Target, a relaxase/mobilization nuclease domain-containing protein from Eubacteriales: MELVKIVNGEYKNRDALSNVIHYITNPEKTEHYIGAIGVNPYDPQKMVDQMLLVKKVFGKEDGHRNVRHFIISFDKKDHITPEEAQWIAEDVAKFYSSRYQICYGVHLNTDDLHIHFALNTVSFIDGKLFSEGWMELERLKRYVNEVILKYRLIKSGDVLN

Starting design, an 89-residue minibinder: KKLEEIKKKYKKLGDTEEVRIDTNFEVAKVMIDALEEKLKKIEKEGKNSKKKEKKWKKKYRKLFKEILKANPDDAIKKGLKFIKDLLKE

All structures and binding effects described here are predicted by computation rather than measured.

## Mutant 1

Three mutations in binder helix 2, D to L at position 22, F to H at 25 and E to W at 36, are strongly disfavored by the calculation. Originally, D22 hydrogen-bonds to target N40 and Q50 and forms a salt bridge with K46, F25 lies against target Q50, L53 and V54, and E36 pairs with target K56. The mutant cannot be placed reliably, so its contacts are unknown, but losing both acids and a hydrophobic ring is plausibly costly.

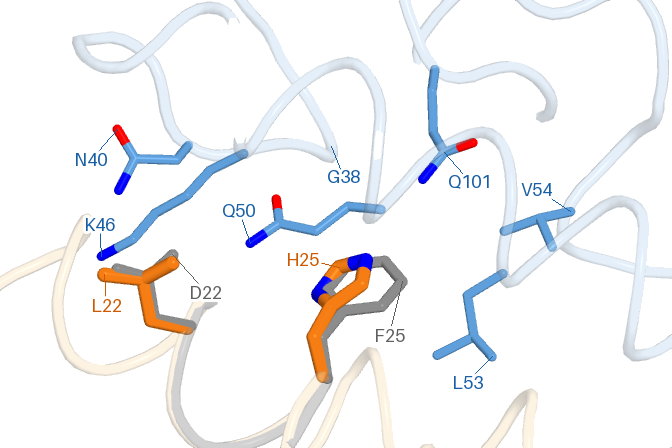
F25H and D22L, overlaid on the earlier design's pose near target N40, K46, Q50 and L53, with old side chains gray, new ones orange and target residues blue. In every panel, a dashed line is a polar contact in that particular model; the text goes by what most predictions agree on, which may be fewer bonds.

## Mutant 2

With A to L at position 28 (helix 2) and R to Q at 61 (helix 3), the binder underperforms in silico. Residue 28 only grazes target L53 either way, and Q61 preserves the arginine's hydrogen bond to the target V57 backbone. Binder F25, K29 and I32 lose contact with target V54, L53 and K56, respectively, suggesting a less snug helix 2.

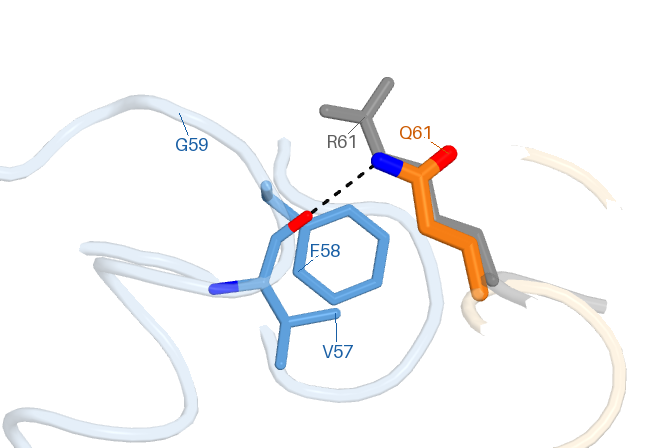
R61Q beside target V57, F58 and G59.

## Mutant 3

Changing K to E at position 12 (helix 1) and K to P at 65 (helix 3) gives a binder predicted to bind better. Residue 12 stays off the interface. Whereas K65 merely skims the target, P65 rests against target I125, and binder F64 now reaches target F124. Nonpolar proline may suit this hydrophobic loop, although the mutations are not tested separately. This mutant becomes the working design.

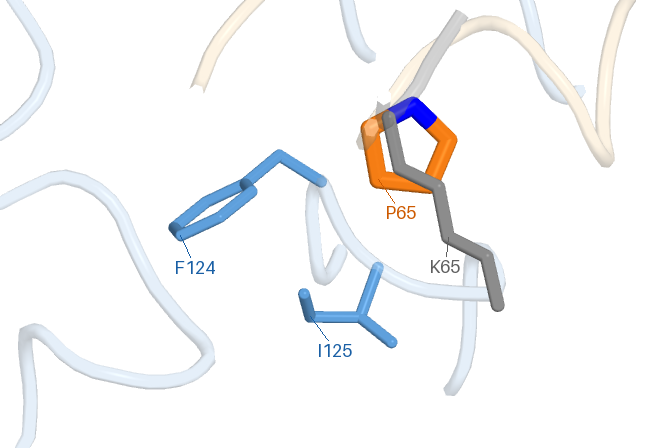
K65P beside target F124 and I125.

## Mutant 4

The combination of E to T at position 18, A to L at 28 and P to M at 65 is inferior to the working design by the score. T18, in helix 2, adds target P41 to the existing Y42 contact, M65 adds target F124 to I125, and L28 remains peripheral. Meanwhile, binder D22 fits less closely against target K46, and binder F64 leaves target V54. These losses may outweigh the gains.

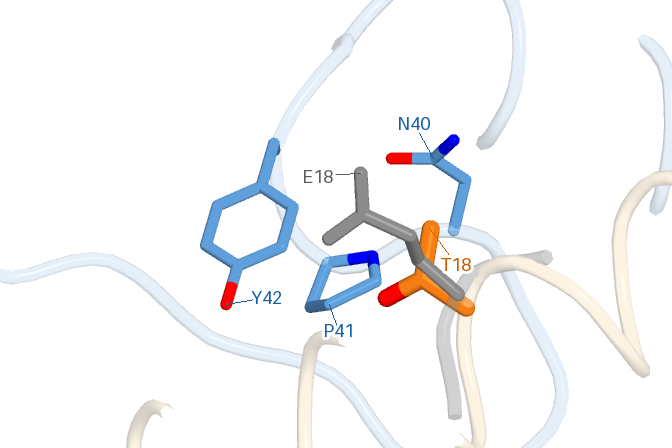
E18T beside target N40, P41 and Y42.

## Mutant 5

Substituting D to P at position 15 and I to L at 32 leaves predicted binding essentially unchanged. Loop residue 15 has no lasting target contact in either form. In helix 2, I32 touches target V57, while L32 touches K56 instead, so a similarly sized hydrophobe appears tolerated. The working design is retained.

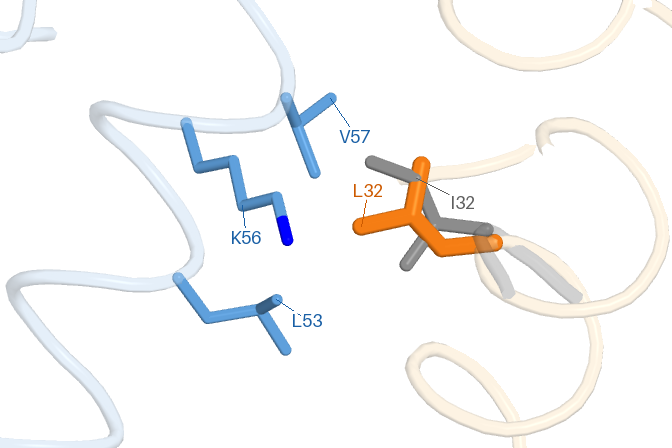
I32L beside target L53, K56 and V57.

## Mutant 6

A mutant carrying I to A at position 21, F to L at 25 and R to Q at 61 is much less likely to bind, by the model. A21, in helix 2, still meets target V39, and Q61 keeps the backbone hydrogen bond. L25 retains target Q50 but loses L53. The smaller side chains at 21 and 25 probably bury less hydrophobic surface.

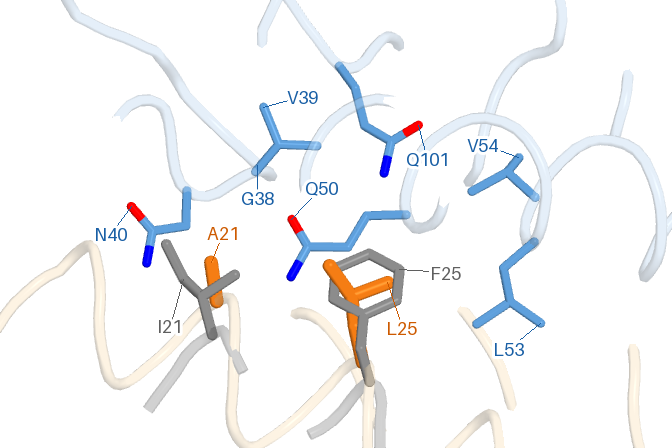
F25L and I21A near target V39, Q50 and L53.

## Mutant 7

Predicted binding is far worse after I to V at position 21, Y to A at 60 and L to N at 68. V21 maintains contact with target V39. In helix 3, however, A60 gives up the tyrosine's contact with target V57, and N68 gives up the leucine's with target F124, which binder F64 also loses. Small or polar side chains seem unable to cover these nonpolar residues.

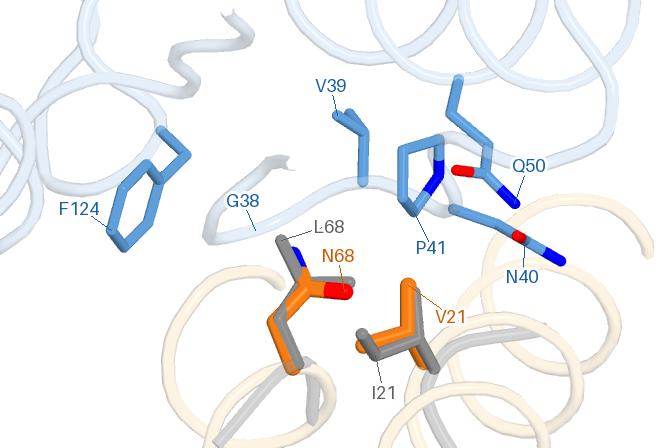
I21V and L68N near target V39 and F124.

## Mutant 8

The calculation strongly disfavors F to I at position 64 together with K to W at 69, both in helix 3. F64 spans target V54, V57, F58 and F124, but I64 reaches only V57. W69 engages target G38 and F124, where lysine made little contact, while binder L68 loses F124. The added ring apparently cannot compensate for the one removed.

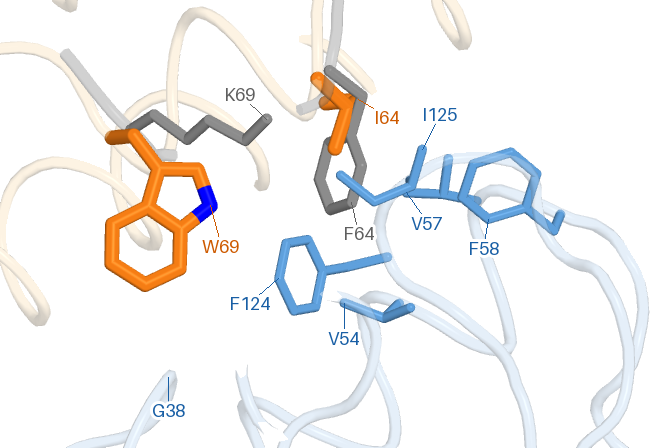
F64I and K69W near target G38, V54, V57, F58 and F124.

## Mutant 9

With E to L at position 18 and F to L at 64, the binder is predicted to bind worse. L18 keeps target Y42 and adds N40. L64 holds target V57 and F58 but lets go of V54 and F124. As with isoleucine, an aliphatic side chain seems too small to span this patch.

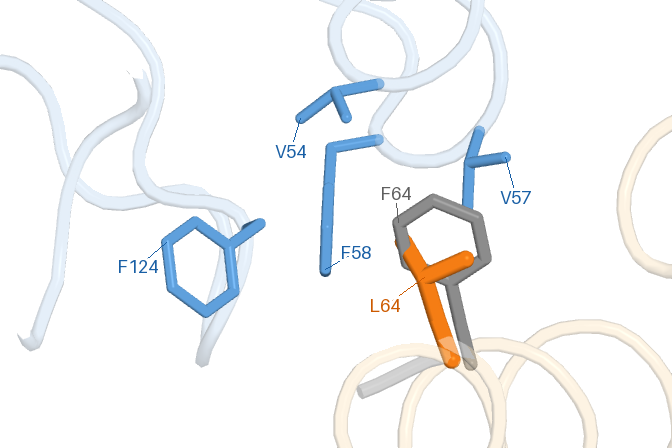
F64L beside target V54, V57, F58 and F124.

## Mutant 10

Introducing E to Q at position 18, I to W at 21 and R to V at 61 yields a mutant that is far inferior by the score. Q18 only brushes target Y42, and W21 leaves target V39 for G38 and F124, perhaps displacing binder F64, which loses F124. V61 still touches target F58 but cannot supply arginine's hydrogen bond to the V57 backbone.

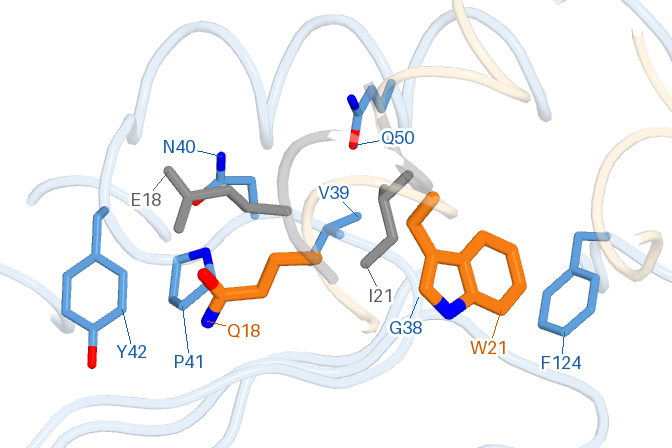
I21W and E18Q near target G38, V39, Y42 and F124.

## Mutant 11

The mutations F to L at position 25, R to F at 61 and K to M at 69 make binding less likely, by the model. L25 again loses target L53. F61 lies against target V57 and F58 without the hydrogen bond, while M69 gains contact with target F124 and I125. The extra nonpolar contact does not appear to offset the losses.

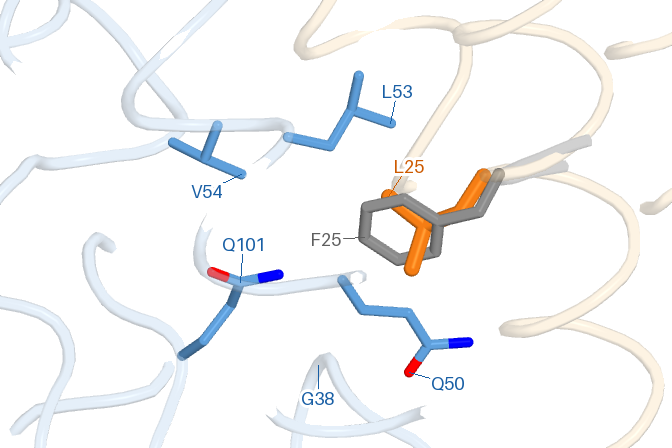
F25L beside target Q50, L53 and V54.

## Mutant 12

Paired mutations of F to M at position 25 and L to A at 68 underperform by a wide margin in silico. M25 preserves the contacts with target Q50 and L53, whereas A68 no longer reaches target F124. This points toward position 68, consistent with mutant 7, although flexible methionine may also be a poor substitute for the ring.

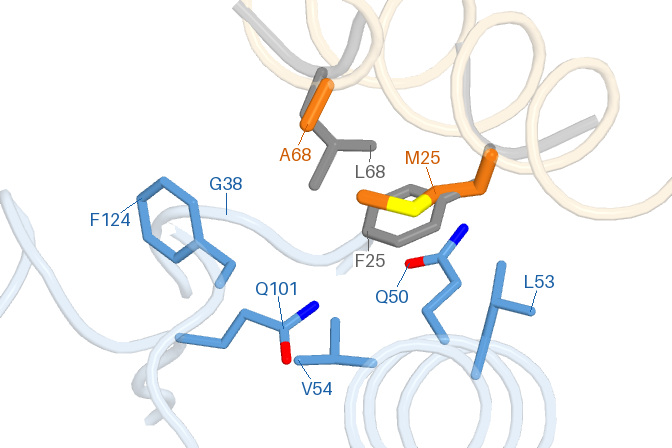
F25M and L68A near target Q50, L53 and F124.

## Mutant 13

In helix 2, F to V at position 25, K to M at 29 and I to N at 32 are disfavored by the calculation. V25 loses target L53, which M29 picks up in its place. Polar N32 abandons target V57 and only skims K56. Since leucine is tolerated at 32, hydrophobic character may matter more there than exact shape.

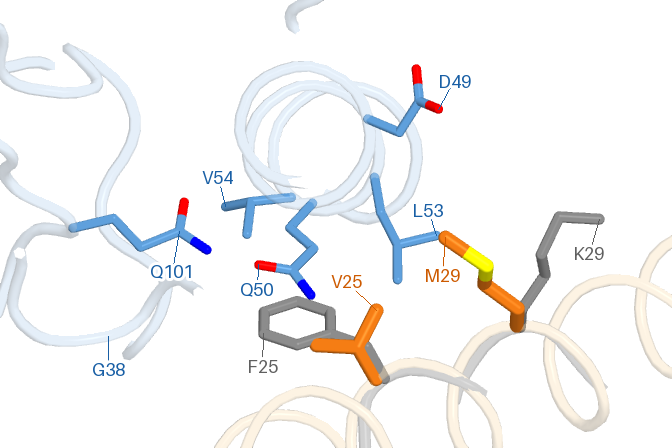
F25V and K29M near target Q50, L53 and V54.

## Mutant 14

The binder with E to Y at position 36 and R to K at 61 is inferior by the score. Y36 leans against target K56 but cannot form glutamate's salt bridge. K61 retains target F58 yet loses the hydrogen bond to V57, and binder F64 loses target F124. Positive charge alone appears not to reproduce arginine's role.

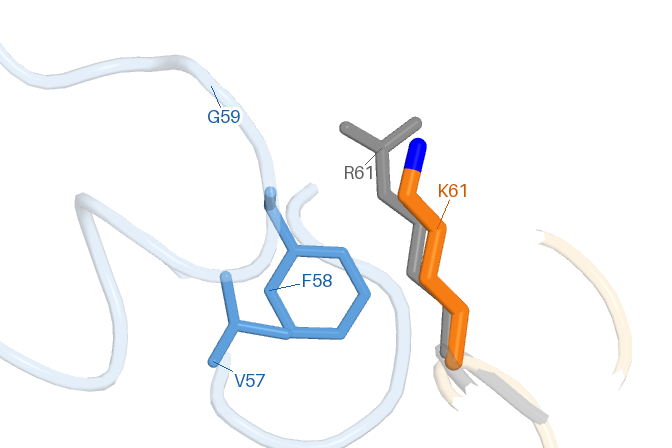
R61K beside target V57, F58 and G59.

## Mutant 15

Mutating F to N at position 25 and E to Q at 36 makes the binder much less likely to bind, by the model. N25 keeps target Q50 but not L53, and neutral Q36 drops the salt bridge with target K56. The amides seemingly provide neither the nonpolar surface nor the charge that these sites favor.

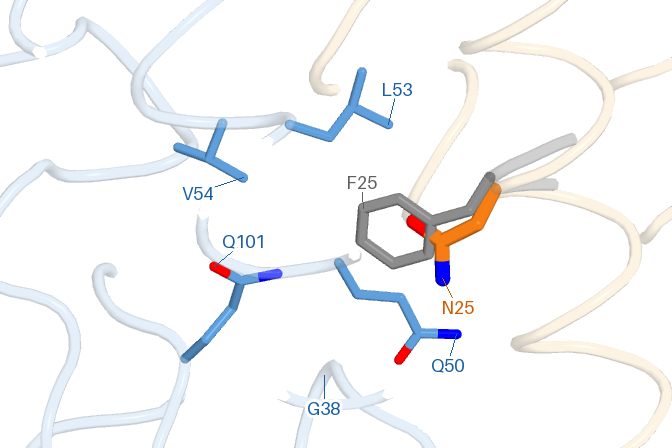
F25N beside target Q50, L53 and V54.

## Mutant 16

With K to M at position 1, I to V at 67 and K to L at 69, the binder outperforms the working design in silico. Terminal residue 1 and helix 3 residue 67 have no lasting target contact before or after. L69 settles against target F124, which lysine only grazed. This hydrophobic contact is a plausible, though not isolated, cause; tryptophan and methionine also reach F124, but in poorer mutants with other interface changes. All three mutations are carried forward.

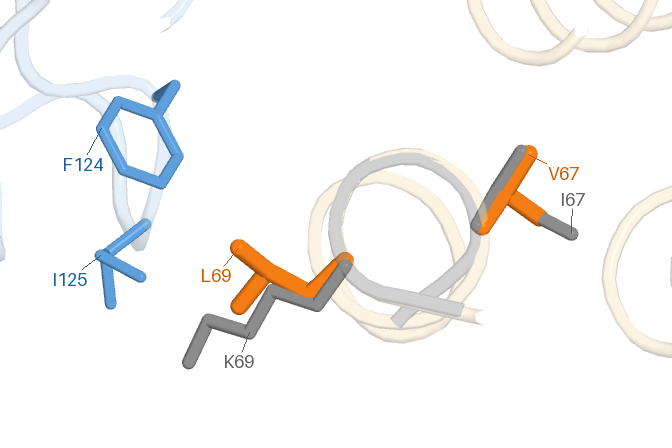
K69L and I67V with target F124 and I125.

## Final design

Mutant 16, which includes the mutations of mutant 3, is the best overall. It has a confidently modelled interface and is predicted to bind far better than the starting design.

Final sequence: MKLEEIKKKYKELGDTEEVRIDTNFEVAKVMIDALEEKLKKIEKEGKNSKKKEKKWKKKYRKLFPEVLLANPDDAIKKGLKFIKDLLKE

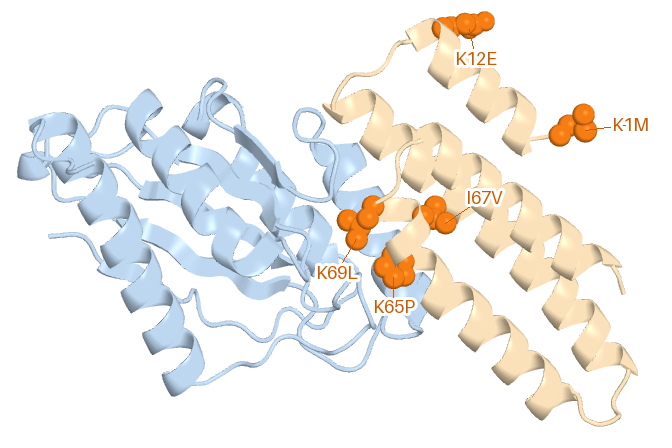
The final complex, with the target pale blue, the binder pale orange and side chains that differ from the start as orange spheres.

## What the predictions favor

Because every mutant combines mutations, the preferences at individual positions are inferences. The predictions favor a hydrophobic core: binder F25 against target Q50 and L53, F64 across target V54, V57, F58 and F124, and Y60 against target V57. Medium-sized aliphatic residues suit binder position 21, at target V39, and position 32, at target K56 and V57. Target F124 and I125 appear to prefer nonpolar partners, here binder P65, L68 and L69.

Around this core, the favored designs keep binder E18 at target Y42, D22 at target N40, K46 and Q50, E36 paired with target K56, and R61 bonded to the target V57 backbone. The predictions argue against replacing the rings at 25 and 64, shrinking 60 or 68, making 32 or 68 polar, removing the acids at 22 and 36, and adding bulk that may disturb neighboring contacts.